# Designing a minibinder against an Aureimonas HPt domain protein

Our target is an HPt domain-containing protein from Aureimonas, and the sequence we use may be just one domain of it. The site is a mostly helical surface, with nonpolar side chains bordered by polar and charged ones.

Target sequence: MNQRRRVLDRQSGETAEAARPSRARPIDLVHLAGQTLGDRALEREILGLMAIQVEQCSARLGTANDGERRSLAHAIKGAARNIGAFALADRAEVSENHPGDSLATASLLAEMQRTGAFIRTLLG

Starting binder, 74 residues: SVFKKYRALIDLLLTLIEIIPENPEKKKYFKKMAKKFENSDDGDEDVEKAMLKIFVKDLKKYVEENEEEEEEEK

A model of the two together, with the target as the first chain:
């Protein structure tokens, strides 16, 4: 019946920080707060804008050619890194380097949806 | 100065502006506004924050209006 201690030891040991970015929240909110100088109203506006752009980019990626995918992925990568969406940025980098790879595109789209849903939960 | 911390935010906004596909006049307008922030001296932090908030709000509204138009065309 001491399951709580066992879970705590594992979380502090090995599994939390390096191996599992998909278990982290989609956005590092401490990083985002640094980018917005701690201004919560500005943070909310930036998050709202990002959510809209993620949705629009997702729709465009579904019909984009390789050149357009590369350009969109490049833009998503930059924006994602700036707000602290590092898993999204990693997926965008793969798509930028391999714009014809449909698995990379699907992985990027999935992380975009996960990030957008997280933002809407924060704003709701 | 405040603008070193705003640099990353300006880079974010410039990246998002590049995704806006439809209206080169609006795209040029938003890029020009973002460059004005980049060129500003160390001014009043409160004024610079206020101007940045207005810019973000205007960009968000523009992007929202384009989203509605694209959905209707489906």
């Amino acid at each position: 019946m001491n399951q709580r201690r066992r879970v705590l030891d594992r979380q502090s040991g090995e599994t939390a920080e390096a191996a599992r970015p998909s278990r982290a929240r989609p956005i590092d909110l401490v990083h985002l707060a640094g980018q917005t100088l701690g201004d919560r109203a500005l943070e909310r506006e930036i998050l709202g804008l990002m959510a809209i752009q993620v949705e629009q980019c997702s729709a465009r990626l579904g019909t984009a050619n390789d050149g357009e995918r590369r350009s969109l992925a490049h833009a998503i990568k930059g924006a994602a890194r700036n707000i602290g969406a590092f898993a999204l940025a990693d997926r965008a980098e793969v798509s930028e380097n391999h714009p014809g790879d449909s698995l990379a595109t699907a992985s990027l789209l999935a992380e975009m949806q996960r990030t957008g849903a997280f933002i809407r939960t924060l704003l709701g | 100065s405040v603008f070193k911390k705003y640099r990353a935010l300006i880079d974010l906004l410039l990246t998002l502006i590049e995704i806006i596909p439809e209206n080169p006049e609006k795209k040029k307008y938003f890029k020009k506004m973002a460059k004005k922030f980049e060129n500003s001296d160390d001014g009043d932090e409160d004024v610079e924050k206020a101007m940045l908030k207005i810019f973000v709000k205007d960009l968000k509204k523009y992007v929202e209006e384009n989203e509605e138009e694209e959905e209707e065309e489906k």

The binder meets the target mainly through its first and third helices. On helix 1, binder L9, L12 and L16 cover a stretch that includes target I46, L49 and A79. From helix 3, binder K53 and K60 form salt bridges with target D39 and E45, respectively.

Nothing here is measured: every structure and every effect on binding is a computed prediction. In each round, a script makes changes to the best design so far, and we compare the two.

## Round 1: L12V+L59Q+E67I

Carrying L12V+L59Q+E67I, the binder is predicted to bind worse than the starting design, which we keep. The variant cannot be placed reliably, so we have only the old contacts to go on. Binder L12 lies against target I46, A79, N82 and I83, and binder L59 against target L49. A shorter valine and a polar glutamine could each weaken that packing, perhaps outweighing the removal of binder E67's charge near target E55.

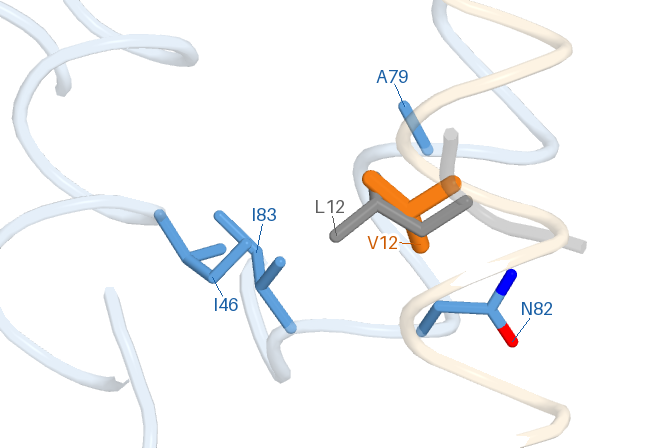
Here is L12V beside target I46, A79, N82 and I83, with the old side chain gray, the new one orange and the target's residues blue. Each close-up shows one of several predicted models, with close polar atoms joined by dashes; a bond that most other predictions lack is treated as absent in the text.

## Round 2: L16W

Engagement of the target by the L16W variant is predicted to stay about the same, so leucine remains. The tryptophan keeps target L49, A79 and the backbone hydrogen bond to Q53, while trading its packing against Q53 for I46 and M50. There seems to be room for a large ring, but no net reward.

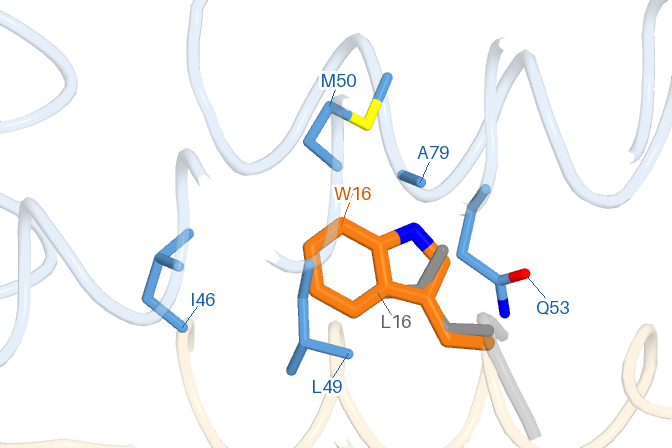
L16W is shown with target I46, L49, M50, Q53 and A79.

## Round 3: L12F+K60A+E67L

Within the binder, L12F+K60A+E67L leaves predicted affinity essentially unaltered, and we set it aside. Binder F12 adds target M50 to its neighbours, and binder L67 replaces a like-charge encounter with packing against target I52 and Q56. But alanine at binder position 60 gives up the salt bridge to target E45. Gains and losses may be cancelling.

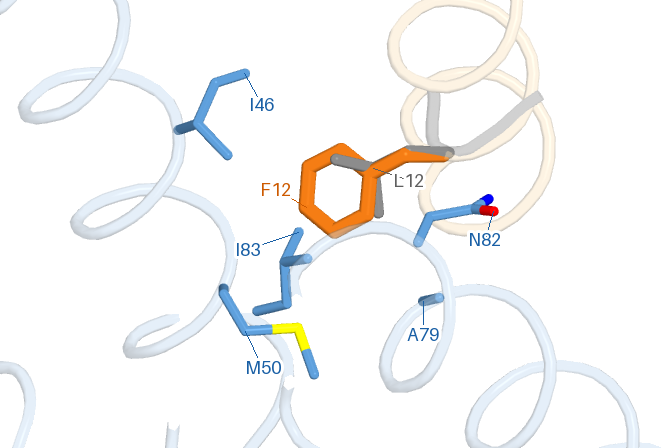
L12F appears among target I46, M50, A79, N82 and I83.

## Round 4: K57R

With K57R, binding is expected to stay level with the best design so far. Binder K57 only grazes target E45, and the arginine makes no lasting contact. Small gains elsewhere, including a salt bridge from binder K49 to target D39, bring no overall advantage, so we keep the lysine.

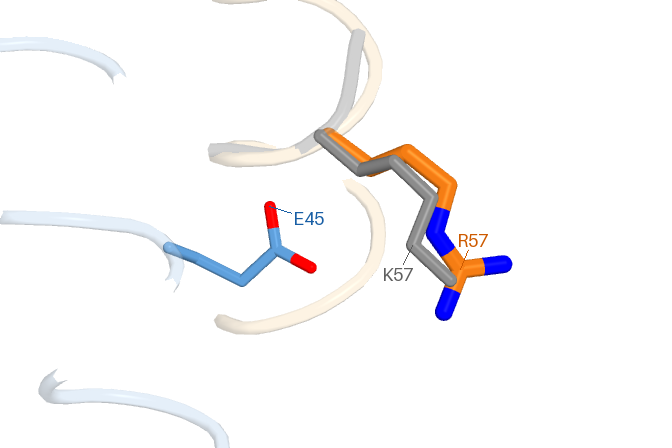
K57R is drawn near target E45.

## Round 5: L12F

Carrying L12F alone, the binder is predicted to bind better, and this becomes the best design so far. The ring retains target I46, A79, N82 and I83 and also reaches M50, plausibly filling this largely hydrophobic pocket more completely than leucine. Binder Y6 also picks up target T36 and L42. Looking back, we can infer that K60A and E67L, taken together, offset this benefit in round 3.

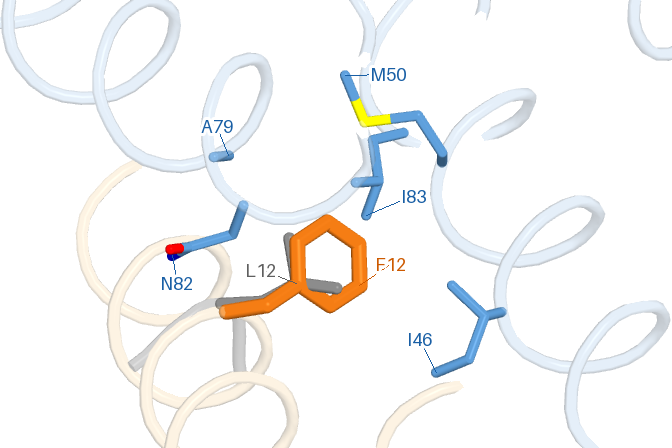
This view shows L12F with target I46, M50, A79, N82 and I83.

## Round 6: E64L

Engagement by the E64L variant persists roughly unchanged in the prediction, and the glutamate stays. Both side chains rest against target I52. Glutamate's carbon stem may already supply what this contact needs.

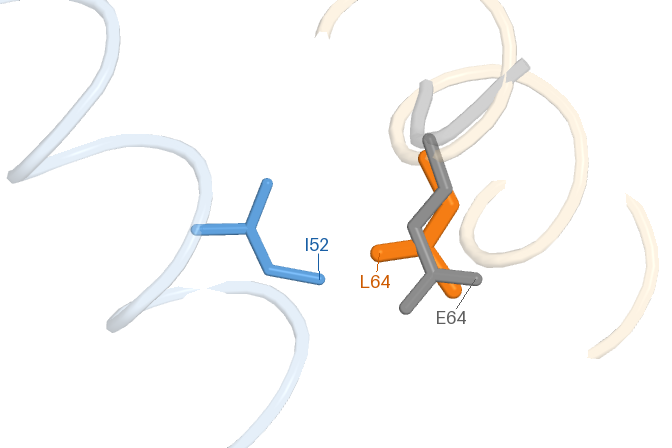
E64L is shown next to target I52.

## Round 7: F12D+K49H+L59Q

F12D+K49H+L59Q sharply decreases the binder's predicted affinity, and we discard it. No trustworthy bound arrangement emerges. Aspartate would put a charge in the hydrophobic pocket that binder F12 fills, which is usually costly. But the changes also disturb the residues facing target D39 and L49, so we cannot divide the blame.

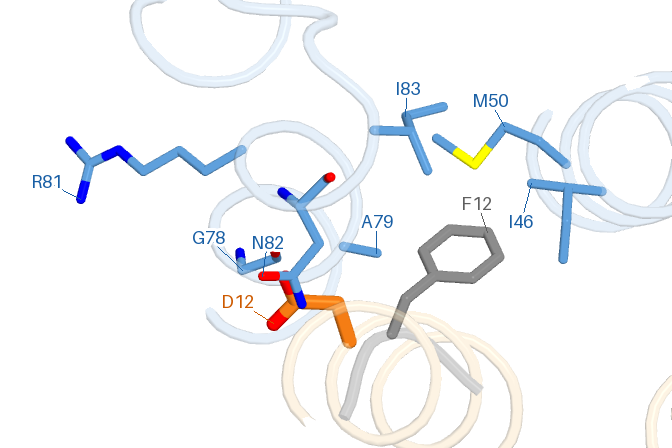
F12D, with the variant laid onto the earlier design's pose, is shown among target I46, M50, A79, N82 and I83.

## Round 8: F12W+L16A+E67R

Once we introduce F12W+L16A+E67R, binding is expected to decrease, so none of these goes forward. Binder W12 adds target L49 and a hydrogen bond to the backbone of target A79, and binder R67 forms a salt bridge with target E55. Meanwhile, alanine at binder position 16 loses the packing against target L49, Q53 and A79. That loss may dominate, or tryptophan may crowd the pocket; either way, the new polar bonds do not make up for it.

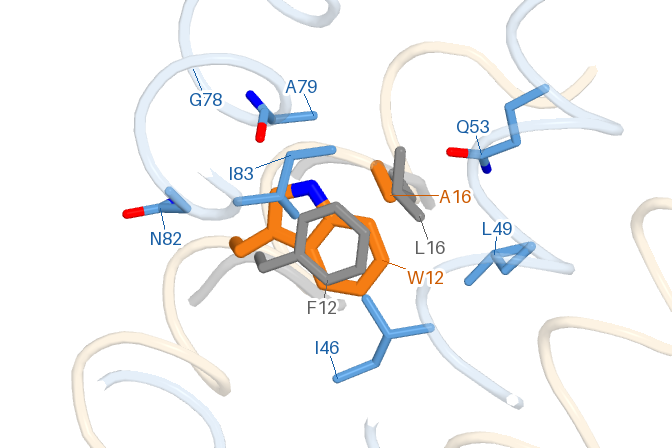
F12W+L16A is drawn with target I46, L49, Q53, A79, N82 and I83.

## Round 9: L9I

Carrying L9I, the binder is predicted to bind better, and we adopt it. Leucine touches target L42 and I46; isoleucine keeps I46 and exchanges L42 for Q35 and T36. Next door, binder A8 now meets target Q35 and N82, although helix 3 loses some packing. The two side chains have the same size, so the gain probably comes from shape, with the branch nearer the backbone suiting this corner.

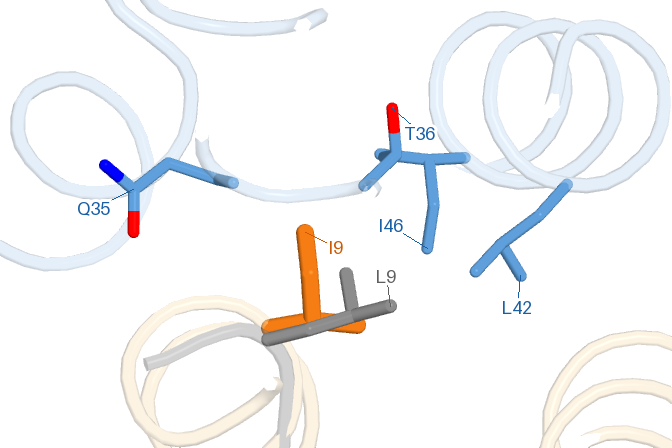
L9I appears with target Q35, T36, L42 and I46.

## Round 10: A8G+K36A+K53I

Engagement by the A8G+K36A+K53I variant is predicted to intensify, giving us a new best design so far. Binder position 53 surrenders its salt bridge with target D39 and instead nestles against target A41 and L42, while binder L52 also gains target L42. Binder G8 only brushes the target, and binder position 36 stays off the interface. The packing around target L42 is a plausible explanation, but no change here is tested alone.

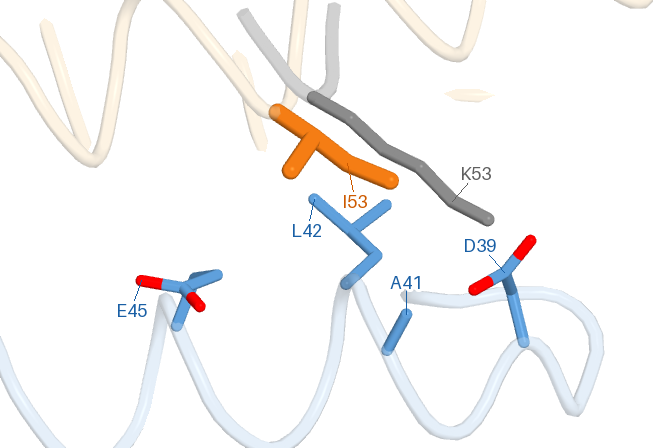
K53I is shown with target D39, A41, L42 and E45.

## Round 11: F12Y+L13I+K60W

Within the binder, F12Y+L13I+K60W greatly decreases predicted affinity, and we drop it. Tyrosine keeps the pocket contacts and adds hydrogen bonds to the backbone of target I46 and M50, but burying a hydroxyl costs it its water. Binder W60 loses the salt bridge to target E45 and the contact with I52, and binder position 13 loses its faint touch on the target. The buried hydroxyl and the missing charge are both suspects.

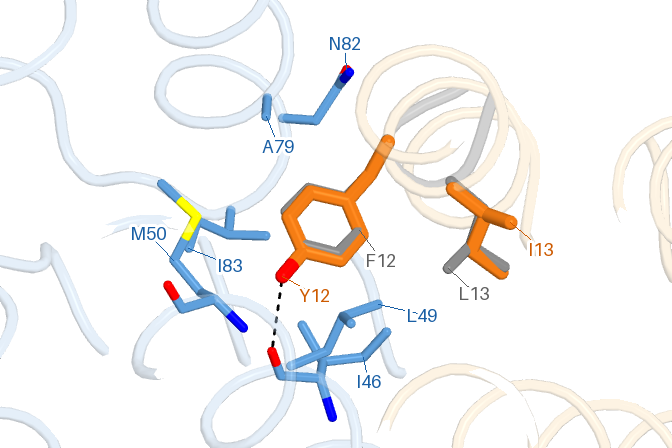
F12Y+L13I is drawn among target I46, L49, M50, A79, N82 and I83.

## Round 12: T15I

With T15I, binding is expected to stay level, so threonine remains for now. Both residues lie over target A75, G78 and A79. These small residues seem to accept either branched side chain, with or without a hydroxyl.

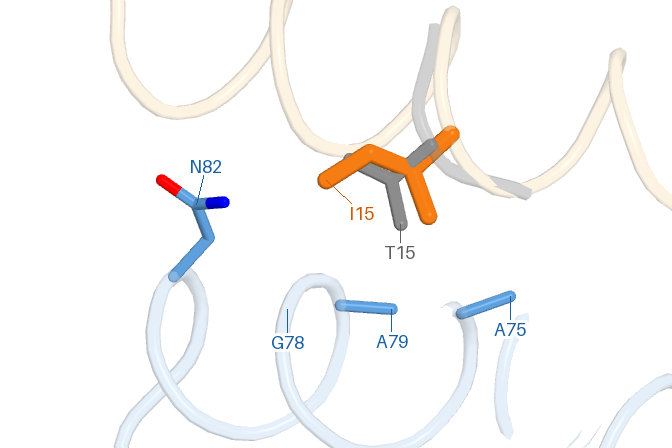
T15I is shown beside target A75, G78, A79 and N82.

## Round 13: I9R+I19V+K60R

Carrying I9R+I19V+K60R, the binder is predicted to bind far worse, and we leave it behind. Its placement is too uncertain for us to read contacts. Arginine at binder position 9 would bring a long, charged chain to where isoleucine meets target Q35, T36 and I46. That looks the most disruptive, though valine could loosen contact with target L72 and A75, and the other arginine could reshape the bridge to target E45.

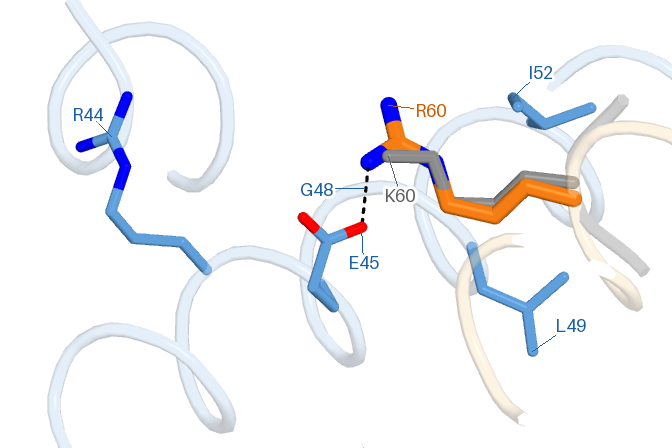
K60R appears with target R44, E45, G48, L49 and I52.

## Round 14: D11L+L16V+L59I

Engagement by the D11L+L16V+L59I variant is predicted to hold steady, and we do not adopt it. Binder position 11 skims target N82 before and after. Binder V16 loses target A79 and the hydrogen bond to Q53, yet both it and binder I59 still cover target L49. Keeping hydrophobic side chains there may matter more than their exact shape.

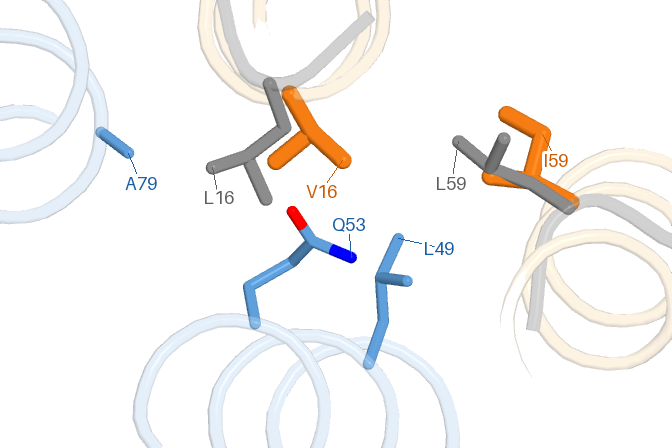
L16V+L59I is drawn with target L49, Q53 and A79.

## Round 15: L13F+I53V+L59E

The L13F+I53V+L59E changes steeply decrease predicted affinity and are discarded. Again there is no dependable bound structure. Glutamate would set a charge against target L49, while phenylalanine adds bulk near target I46 and valine shortens the reach toward target A41 and L42. Notice that every variant with a polar residue at binder position 59 has lost a clear placement, though always alongside other changes.

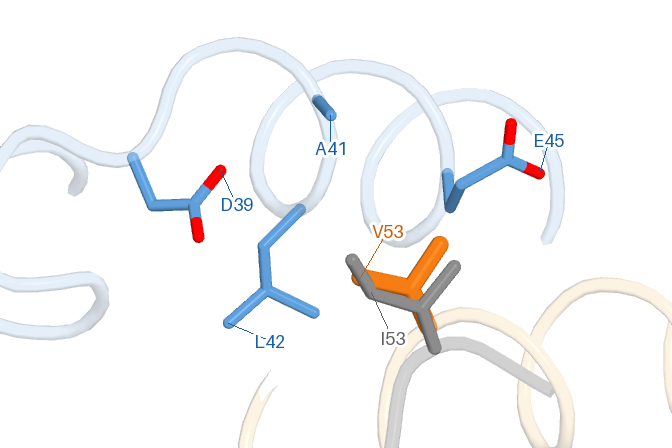
I53V is shown near target D39, A41, L42 and E45.

## Round 16: E70W

Once we introduce E70W, binding is expected to stay where it is, and the glutamate remains. Neither residue, out in the binder's tail, holds a contact with the target. A large hydrophobic ring presumably has little to offer without a partner surface.

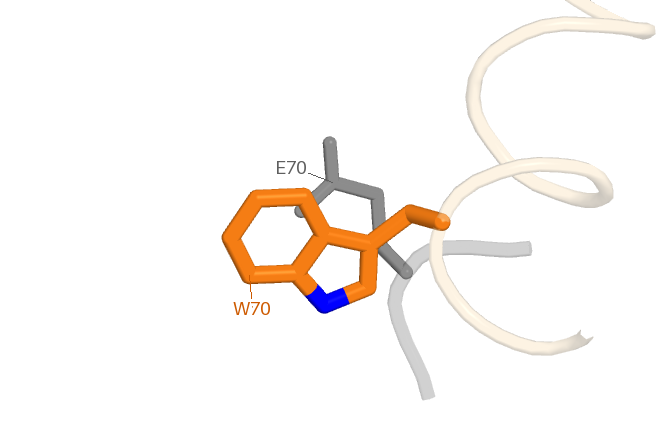
E70W is shown with no target residue close enough to draw.

## Round 17: V56F

Carrying V56F, the binder is predicted to bind like the best design so far, so we keep valine. The ring meets the same target residues, E45, I46 and L49. Binder K57 gains a salt bridge to target E45, without a net benefit. The extra bulk appears tolerated but unnecessary.

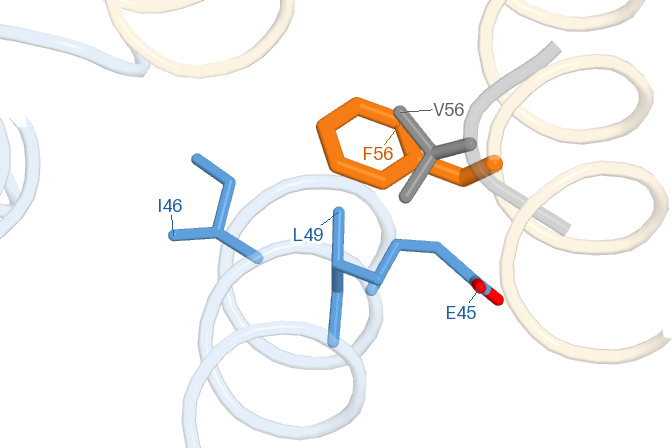
V56F appears with target E45, I46 and L49.

## Round 18: T15I+E22K+I53T

Engagement by the T15I+E22K+I53T variant is predicted to strengthen, and we carry all three forward. The contacts do not explain why. Binder I15 still covers target A75, G78 and A79, binder T53 still meets target A41 and L42, and binder K22 stays clear of the interface. T15I alone made no predicted difference in round 12, so the gain may come from the other changes or from the combination.

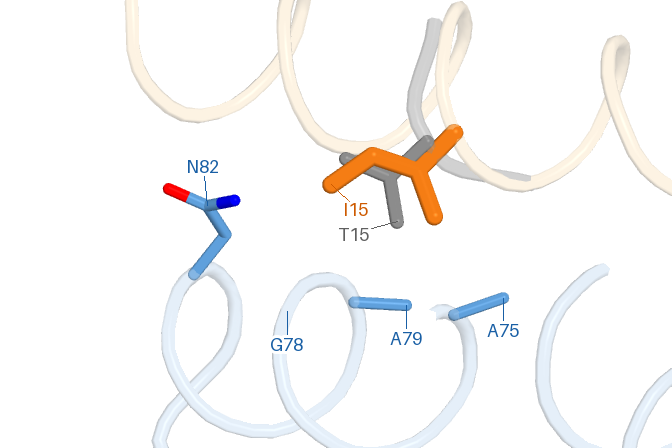
T15I is drawn with target A75, G78, A79 and N82.

## Round 19: I19S+V63L+E71K

Within the binder, I19S+V63L+E71K decreases predicted affinity, and we decline it. Serine keeps the backbone hydrogen bond to target R60 but loses target A75, and nearby binder L16 loses target A79 and its hydrogen bond to Q53. Binder L63 gains target I52, while binder K71 remains away from the target. A loosening of this end of helix 1 may be responsible.

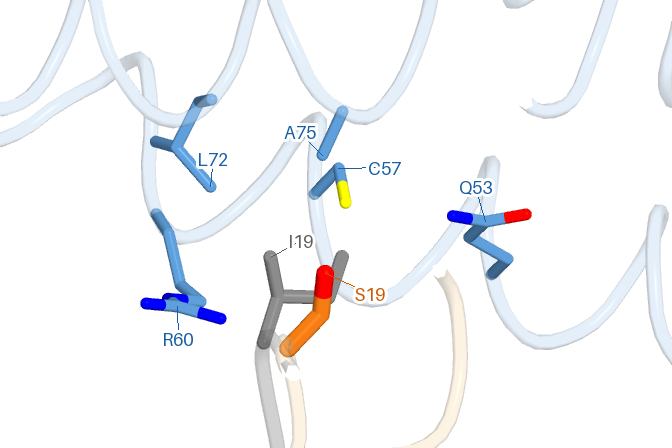
I19S is shown among target Q53, C57, R60, L72 and A75.

## What this target wants

Our overall best is the round 18 design, which differs from the start by A8G+L9I+L12F+T15I+E22K+K36A+K53T. It is predicted to bind far better than the start, with a confidently modelled interface.

Final sequence: SVFKKYRGIIDFLLILIEIIPKNPEKKKYFKKMAKAFENSDDGDEDVEKAMLTIFVKDLKKYVEENEEEEEEEK

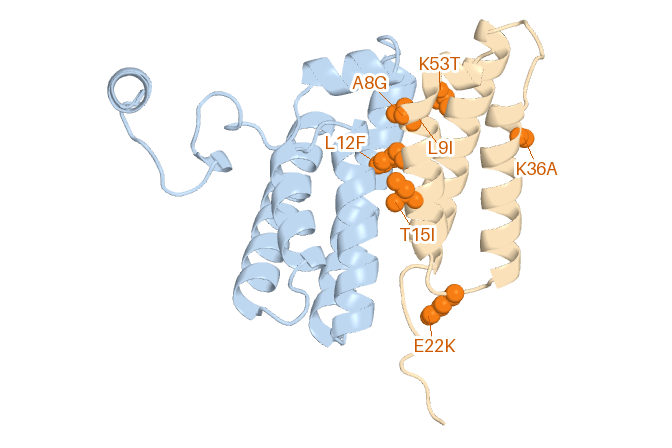
The whole final complex has the target in pale blue, the binder in pale orange and the side chains that differ from the start as orange spheres.

The predictions favor a hydrophobic stripe along binder helix 1. The clearest evidence is for phenylalanine at position 12, in the pocket of target I46, M50, A79, N82 and I83, and isoleucine at 9, against target Q35, T36 and I46. Position 16 accepts hydrophobic residues from valine to tryptophan, 15 accepts threonine or isoleucine, and 19 seems best kept hydrophobic over target A75.

On binder helix 3, the predictions favor an uncharged, branched residue at 53 beside target A41 and L42, hydrophobic residues at 56 and 59 over target L49, and lysine at 60 paired with target E45. The evidence for 53, 59 and 60 comes from combined changes, so hold it more loosely.

The predictions argue against charged or polar groups at binder positions 9, 12 and 59, and against cutting 16 or 19 down to a very small side chain, again judging from combinations. Extra bulk at 16, 56 or 70 brings no predicted gain, and a new hydrogen bond or salt bridge does not by itself make a better design.